# A nanobody against the helix and strand surface of KmtR

The nanobody covered a patch of KmtR, an actinomycete helix-turn-helix transcriptional regulator, where two helical segments met neighbouring strands and loops. This surface offered nonpolar side chains and exposed backbone, bordered by charged residues.

Target sequence: MVDEPELLDPELLADAAAAFGILSATSRLQIVWLLAAGPRDVGTLATALGQPVAAVSQHLAKLKLAGLVRARRDGRHQIYVIDDPGVVEVVRAVVASRTARRPEAPGERGTA

Starting nanobody: EVQLVESGGGLVQAGGSLRLSCVASGITLSNYQLAWYRQPPGNERDWVATIIGSTTFYADSVKGRFTVSRDNAKNTLYLQMNSLEPEDTATYYCWDVRRDIWGQGTLVTVSS

Predicted structure:
């Protein structure tokens, strides 16, 4: 008979659960993915998401408070960078899993 | 103290290959966001590739020709460059995105 698996420390478990809660928004998932490719300012993110700067700023504030991204000055503008590289691995794994289960999207090329 | 040192640059004929190295000291490269940038003569630095954890991203101009990888045992980031073209001529820099630390660069010259 194998022993019971080790339980996660309660404080670590709460922290991890909070990070998943922050990632449960489509906009915040997309922001993390974009920032994984490289630093971006709020304006560039807003354009990419097709959302107002104010909405993206609120998402960035939540990601920053959760320790997932960090702001840094670049001249007169603030840029955002990933501050928790592990979050990117989680997002990639989930995206890969969900992509493998999807029916082929309308308009996809490569279905002949 | 964190330090990044690039090497492996040089003169290569069009169609050739080079592998660049970026050796880090004072930090462990594993799981951090690292990027390659290049600065063509007289131009701004352009993004080339990013690695964060096991996830990689590439600029459209280098997709399929360049590969970024990491050897954690050697604390080294690599950029394998194949099918080189004269427009790839640039000084190549590695960048620790989280810490905002750049290497000194290594010059790549691609002759026709």
């Amino acid at each position: 008979m194998v022993d019971e698996p080790e339980l996660l420390d309660p404080e670590l478990l709460a922290d991890a659960a909070a990070a998943f809660g922050i990632l449960s928004a489509t906009s915040r998932l997309q922001i993390v993915w974009l920032l994984a490719a490289g630093p971006r300012d709020v304006g560039t993110l807003a354009t990419a998401l097709g959302q107002p700067v104010a909405a993206v700023s609120q998402h960035l504030a939540k990601l920053k408070l959760a320790g997932l991204v960090r702001a840094r000055r670049d001249g007169r503008h603030q840029i955002y960078v990933i501050d928790d590289p592990g979050v990117v691995e989680v997002v990639r794994a989930v995206v890969a899993s969900r992509t493998a289960r999807r029916p082929e999207a309308p308009g996809e090329r490569g279905t002949a | 103290e964190v330090q990044l040192v690039e090497s492996g640059g040089g003169l290569v004929q069009a169609g050739g290959s080079l592998r660049l190295s970026c050796v880090a000291s004072g930090i462990t490269l594993s799981n951090y966001q690292l990027a390659w940038y290049r600065q063509p003569p007289g131009n701004e630095r352009d993004w080339v590739a990013t690695i964060i954890g096991s996830t990689t991203f590439y600029a459209d101009s280098v997709k399929g020709r360049f590969t970024v990888s990491r050897d954690n045992a050697k604390n080294t980031l690599y950029l394998q460059m194949n099918s080189l073209e004269p427009e790839d001529t640039a000084t190549y820099y590695c960048w620790d995105v989280r810490r905002d630390i750049w290497g000194q660069g290594t010059l790549v010259t691609v002759s026709s």

Residues were numbered sequentially along each chain, without an antibody numbering scheme. All structures and effects on binding were computed, and none was measured. Each variant was built on and compared with the parent, meaning the best design up to that point.

## The CDR2 and CDR3 flanks

The first variant, S54N+F57Y+D100E, was expected to reduce affinity. In the parent, binder S54 hydrogen-bonded to target E89, binder F57 lay against target W33, A36 and A37, and binder D100 formed a salt bridge with target R72. The variant could not be placed reliably on the target, so its contacts were unknown and no single edit could be blamed.

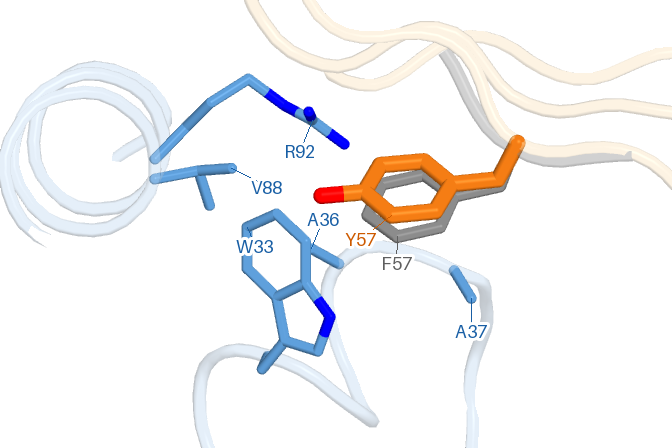
Binder F57Y is overlaid on the parent's pose, with the old side chain gray, the new one orange, and target W33, A36, A37, V88 and R92 blue. These views use one predicted model apiece and draw its polar contacts as dashes; some don't hold up in repeat predictions, and the text doesn't count them.

D100E alone was also expected to reduce affinity. This CDR3 aspartate both packed against target R72 and paired with its charge. Glutamate keeps the charge but adds a methylene group, so reach may have mattered, although no dependable pose was available to show it.

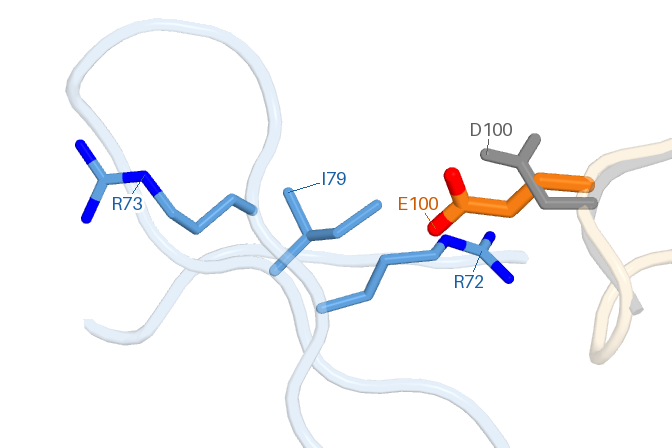
Binder D100E is overlaid on the parent's pose beside target R72, R73 and I79.

## CDR1 at the rim

In CDR1, Y32E was predicted to reduce affinity. The tyrosine had only grazed target P85, and the variant's placement was uncertain, so the contacts did not explain the result.

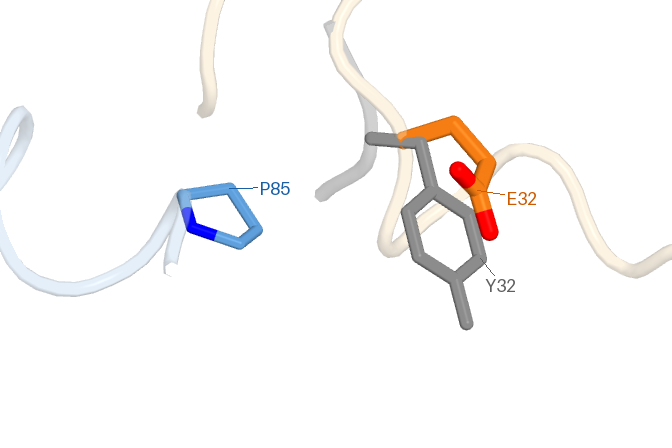
Binder Y32E is shown on the parent's pose near target P85.

With Y32M, affinity was again expected to fall. Methionine is uncharged, so added charge could not account for both losses near target P85. With no trustworthy pose, the cause stayed open.

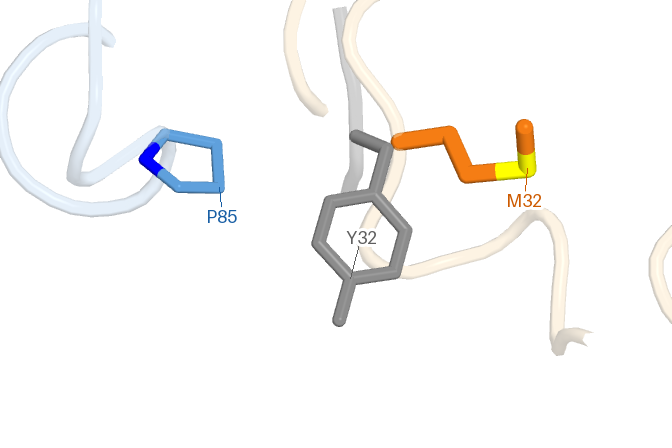
Binder Y32M is superimposed on the parent's pose next to target P85.

## CDR2 on the helices, and the loops beside it

I52Y was expected to reduce affinity. Binder I52, in CDR2, rested on a nonpolar cluster of target I82, P85 and V88. A large ring with a hydroxyl may have fitted poorly there, though its contacts could not be established.

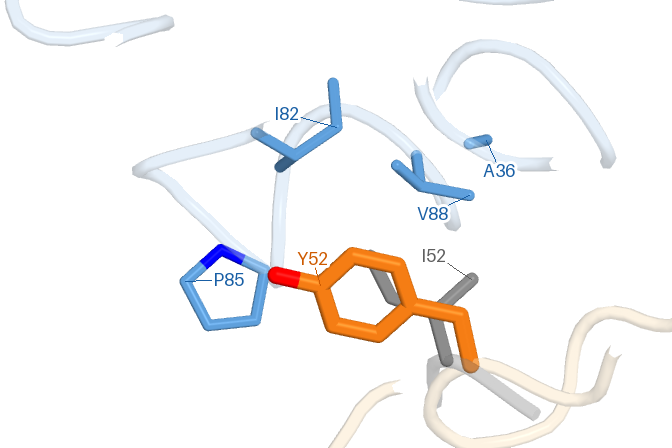
Binder I52Y appears with target A36, I82, P85 and V88.

Reduced affinity was also predicted for T55K. This CDR2 threonine packed against target W33, V88 and R92 and hydrogen-bonded to E89 and R92. No reliable pose emerged, but lysine removes the short hydroxyl-bearing side chain and could have brought a like charge close to target R92.

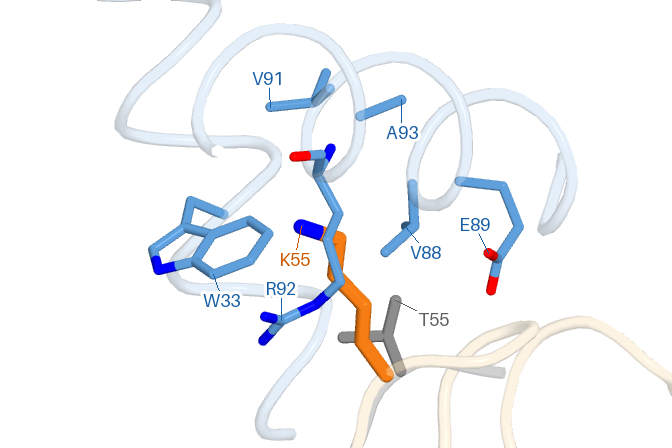
Binder T55K is overlaid on the parent's pose among target residues including W33, V88, E89 and R92.

The combination I52T+G53V+R98V was expected to reduce affinity. Threonine made the binder's contact with the nonpolar cluster more polar, and valine replaced a glycine that had skimmed target E89. Losing binder R98 removed its salt bridge to target D83, along with a like-charge approach to target R70. The variant's placement was unresolved, and these effects could not be separated.

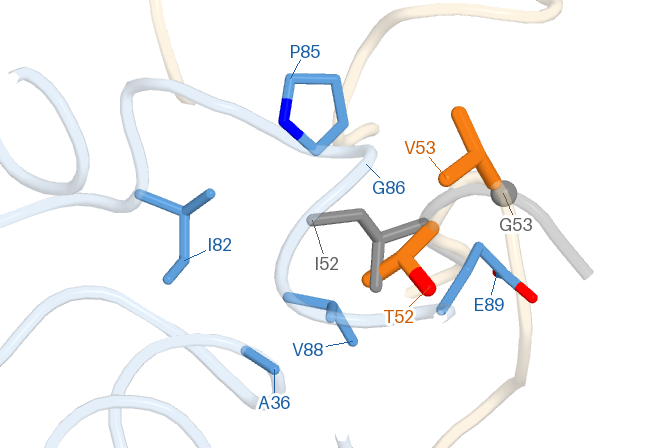
Binder I52T+G53V is laid onto the parent's pose near target I82, P85, G86, V88 and E89.

For I52F+R99S, the prediction was reduced affinity. Binder R99 in CDR3 had hardly met target R70, whereas binder I52 was well packed. Together with I52Y, this suggested that a ring was too bulky at position 52, although the second edit and an uncertain pose left room for doubt.

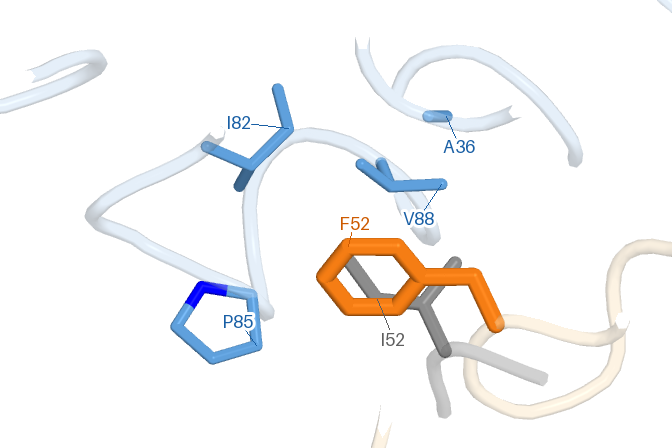
Binder I52F is shown against target A36, I82, P85 and V88.

N31R+R99V was expected to reduce affinity as well. Binder N31 in CDR1 had only brushed target P85, as binder R99 had brushed target R70. The variant had no dependable pose, and such marginal contacts offered no explanation.

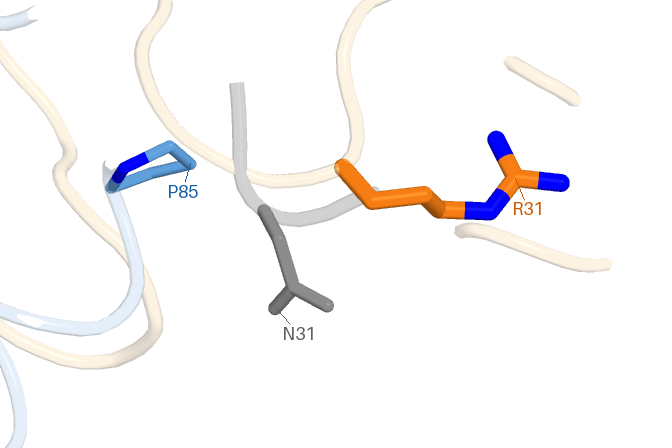
Binder N31R is placed on the parent's pose beside target P85.

## Exposed backbone at the helix end

The CDR2 variant T50N+S54V+F57Y was predicted to reduce affinity. Binder T50 had packed against target A37 and hydrogen-bonded to its backbone, a geometry that asparagine might not reproduce. Valine could not supply the serine's side-chain bond to target E89, and tyrosine added a hydroxyl to the ring lying on target W33. The new contacts were unresolved, and F57Y, though present in two losses, was never tested alone.

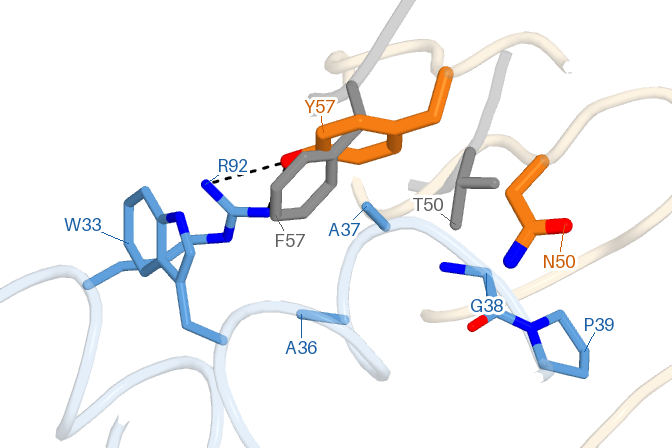
Binder T50N+F57Y appears with target W33, A36, A37, G38, P39 and R92.

On its own, Q33L was expected to reduce affinity. Binder Q33 in CDR1 hydrogen-bonded to the backbone of target L35 and A36. Backbone groups at a helix end often need polar partners, and a leucine side chain cannot serve as one. That was the likely cost, though the variant could not be positioned with confidence.

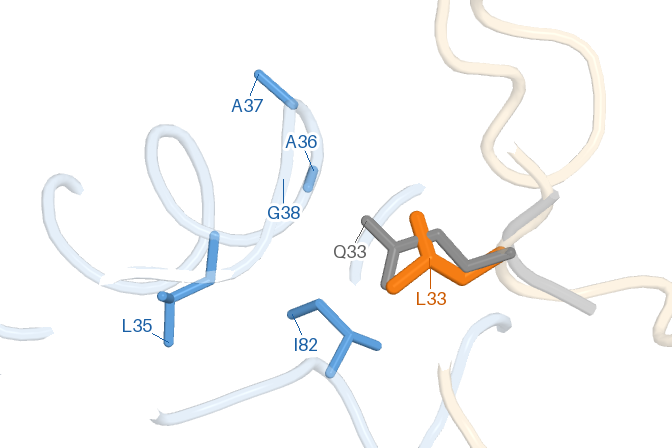
Binder Q33L is overlaid on the parent's pose by target L35, A36, A37, G38 and I82.

## Around target P85 and the adjoining strands

G53P+V97G was expected to reduce affinity. Binder V97 in CDR3 packed against target P39 and V81 while its backbone bonded to target R72. Glycine removes that side chain and loosens a loop, whereas proline could have constrained CDR2 near target E89. Without a reliable pose, either remained plausible.

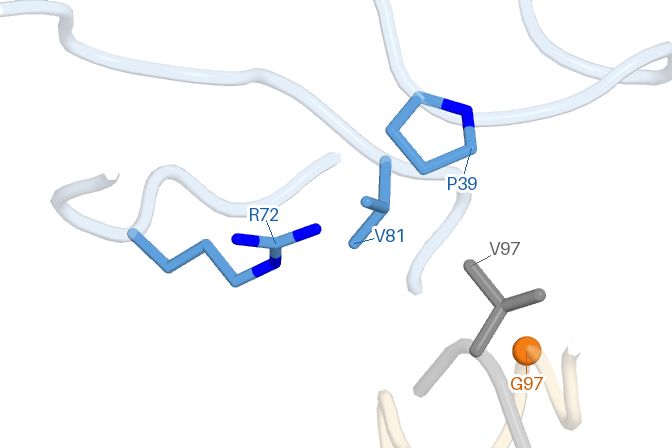
Binder V97G is shown with target P39, R72 and V81.

I52V+G53Y was expected to enhance affinity, and this variant became the parent. The smaller binder V52 kept target P85 and V88 but gave up I82. Where glycine had only skimmed target E89, binder Y53 now lay across P85, G86 and E89. Elsewhere, binder V97 lost its contact with target V81. The ring's added packing may have outweighed these losses, but neither edit was isolated.

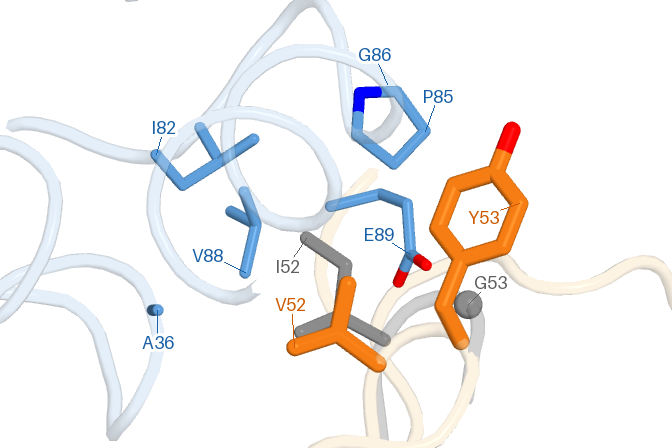
Binder I52V+G53Y is shown with target A36, I82, P85, G86, V88 and E89.

Against this parent, S54E+D100Q was expected to reduce affinity greatly. In the parent, binder S54 now hydrogen-bonded to target R92, and binder D100 packed against target R72. Glutamate might have been repelled by nearby target E89, while glutamine removed the negative charge beside R72. No dependable pose was available to test either idea.

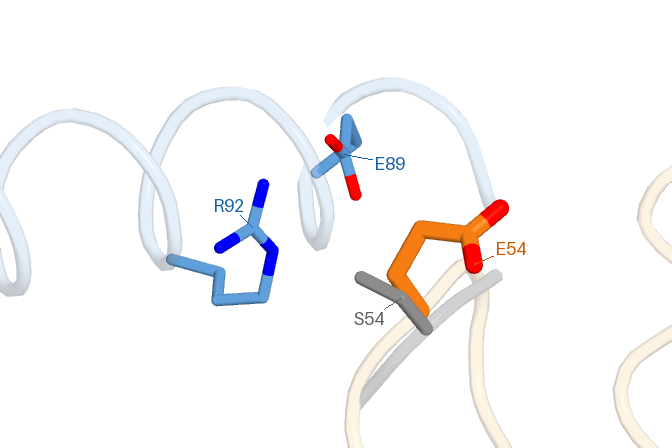
Binder S54E is laid onto the parent's pose near target E89 and R92.

Affinity was also predicted to fall with V52I+V97I+R98E. The isoleucines enlarged two binder valines, one resting on target P85 and V88 and the other on P39. R98E reversed a charge that had paired with target D83, making repulsion plausible. Crowding could also have contributed, and the variant's contacts were unknown.

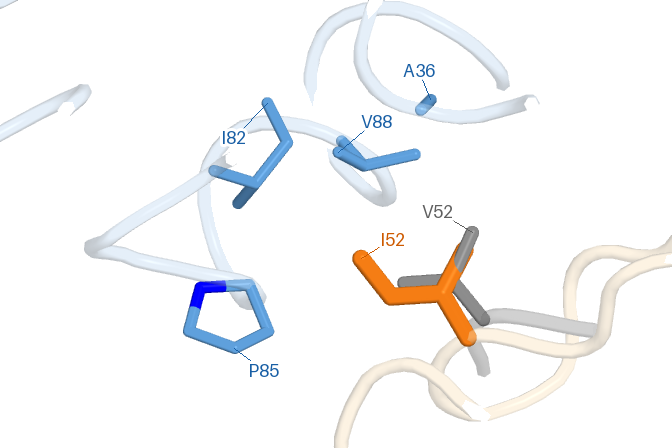
Binder V52I appears beside target A36, I82, P85 and V88.

## The CDR1 and CDR2 periphery

Y32E, now made on the parent carrying I52V+G53Y, was expected to enhance affinity and was kept. Like the tyrosine, the glutamate only grazed target P85. The changes lay in CDR3, where binder V97 regained target V81, and binder R98 gained packing on target P85 but lost its salt bridge to D83. The effect may therefore have been indirect. The same edit had fared worse in the starting design, so its value depended on the surrounding sequence.

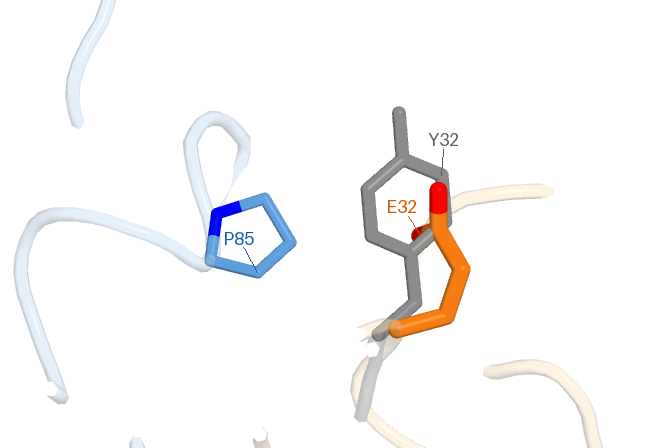
Binder Y32E is shown next to target P85.

L29I+N31H+S54Y was expected to enhance affinity and was carried forward. Binder position 29 in CDR1 made no lasting target contact before or after, and binder H31 brushed target P85 as the asparagine had. Binder S54 had by then only skimmed target E89 and R92, and Y54 skimmed just E89. Binder R98 also lost its packing on target P85. These contacts did not explain the gain.

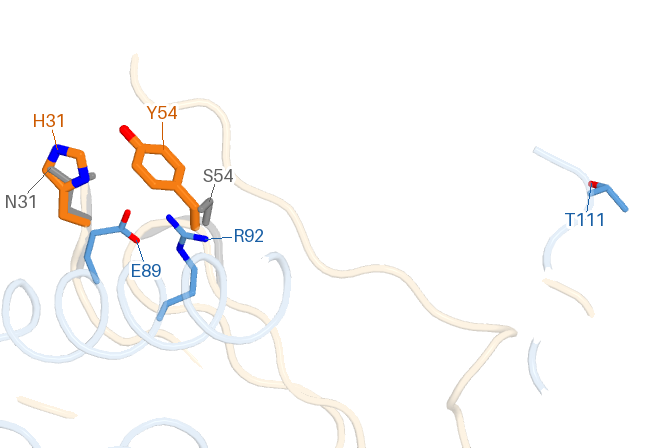
Binder N31H+S54Y appears with target E89, R92 and T111.

## The whole interface

The best design carried L29I+N31H+Y32E+I52V+G53Y+S54Y. Together these edits were expected to enhance affinity greatly over the start, with moderate confidence in the modelled interface.

Final sequence: EVQLVESGGGLVQAGGSLRLSCVASGITISHEQLAWYRQPPGNERDWVATIVYYTTFYADSVKGRFTVSRDNAKNTLYLQMNSLEPEDTATYYCWDVRRDIWGQGTLVTVSS

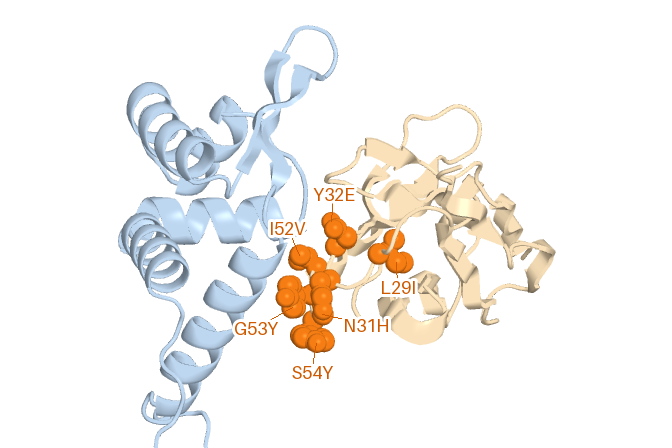
The final complex shows the target in pale blue and the binder in pale orange, with side chains that differ from the start as orange spheres.

The predictions favored polar partners for the target's backbone from L35 to A37, supplied by binder Q33 and T50. Beside them, binder T55 and F57 covered target W33 with a short side chain and an aromatic ring. Around target P85 and V88, the favored pairing was a compact aliphatic residue at binder position 52 with tyrosine at 53. In CDR3, nonpolar W95 and V97 covered target P39, binder R98 lay against target D83, and a short acidic side chain at binder position 100 paired with target R72.

The predictions disfavored leucine at binder position 33, aromatic rings at 52, lysine at 55 and glutamate at 100. Evidence against glutamate at 54 or 98, tyrosine at 57 and glycine at 97 came only from combined edits. Lightly contacting positions such as 31, 32 and 54 accepted some changes, but an edit there was best judged afresh on each parent.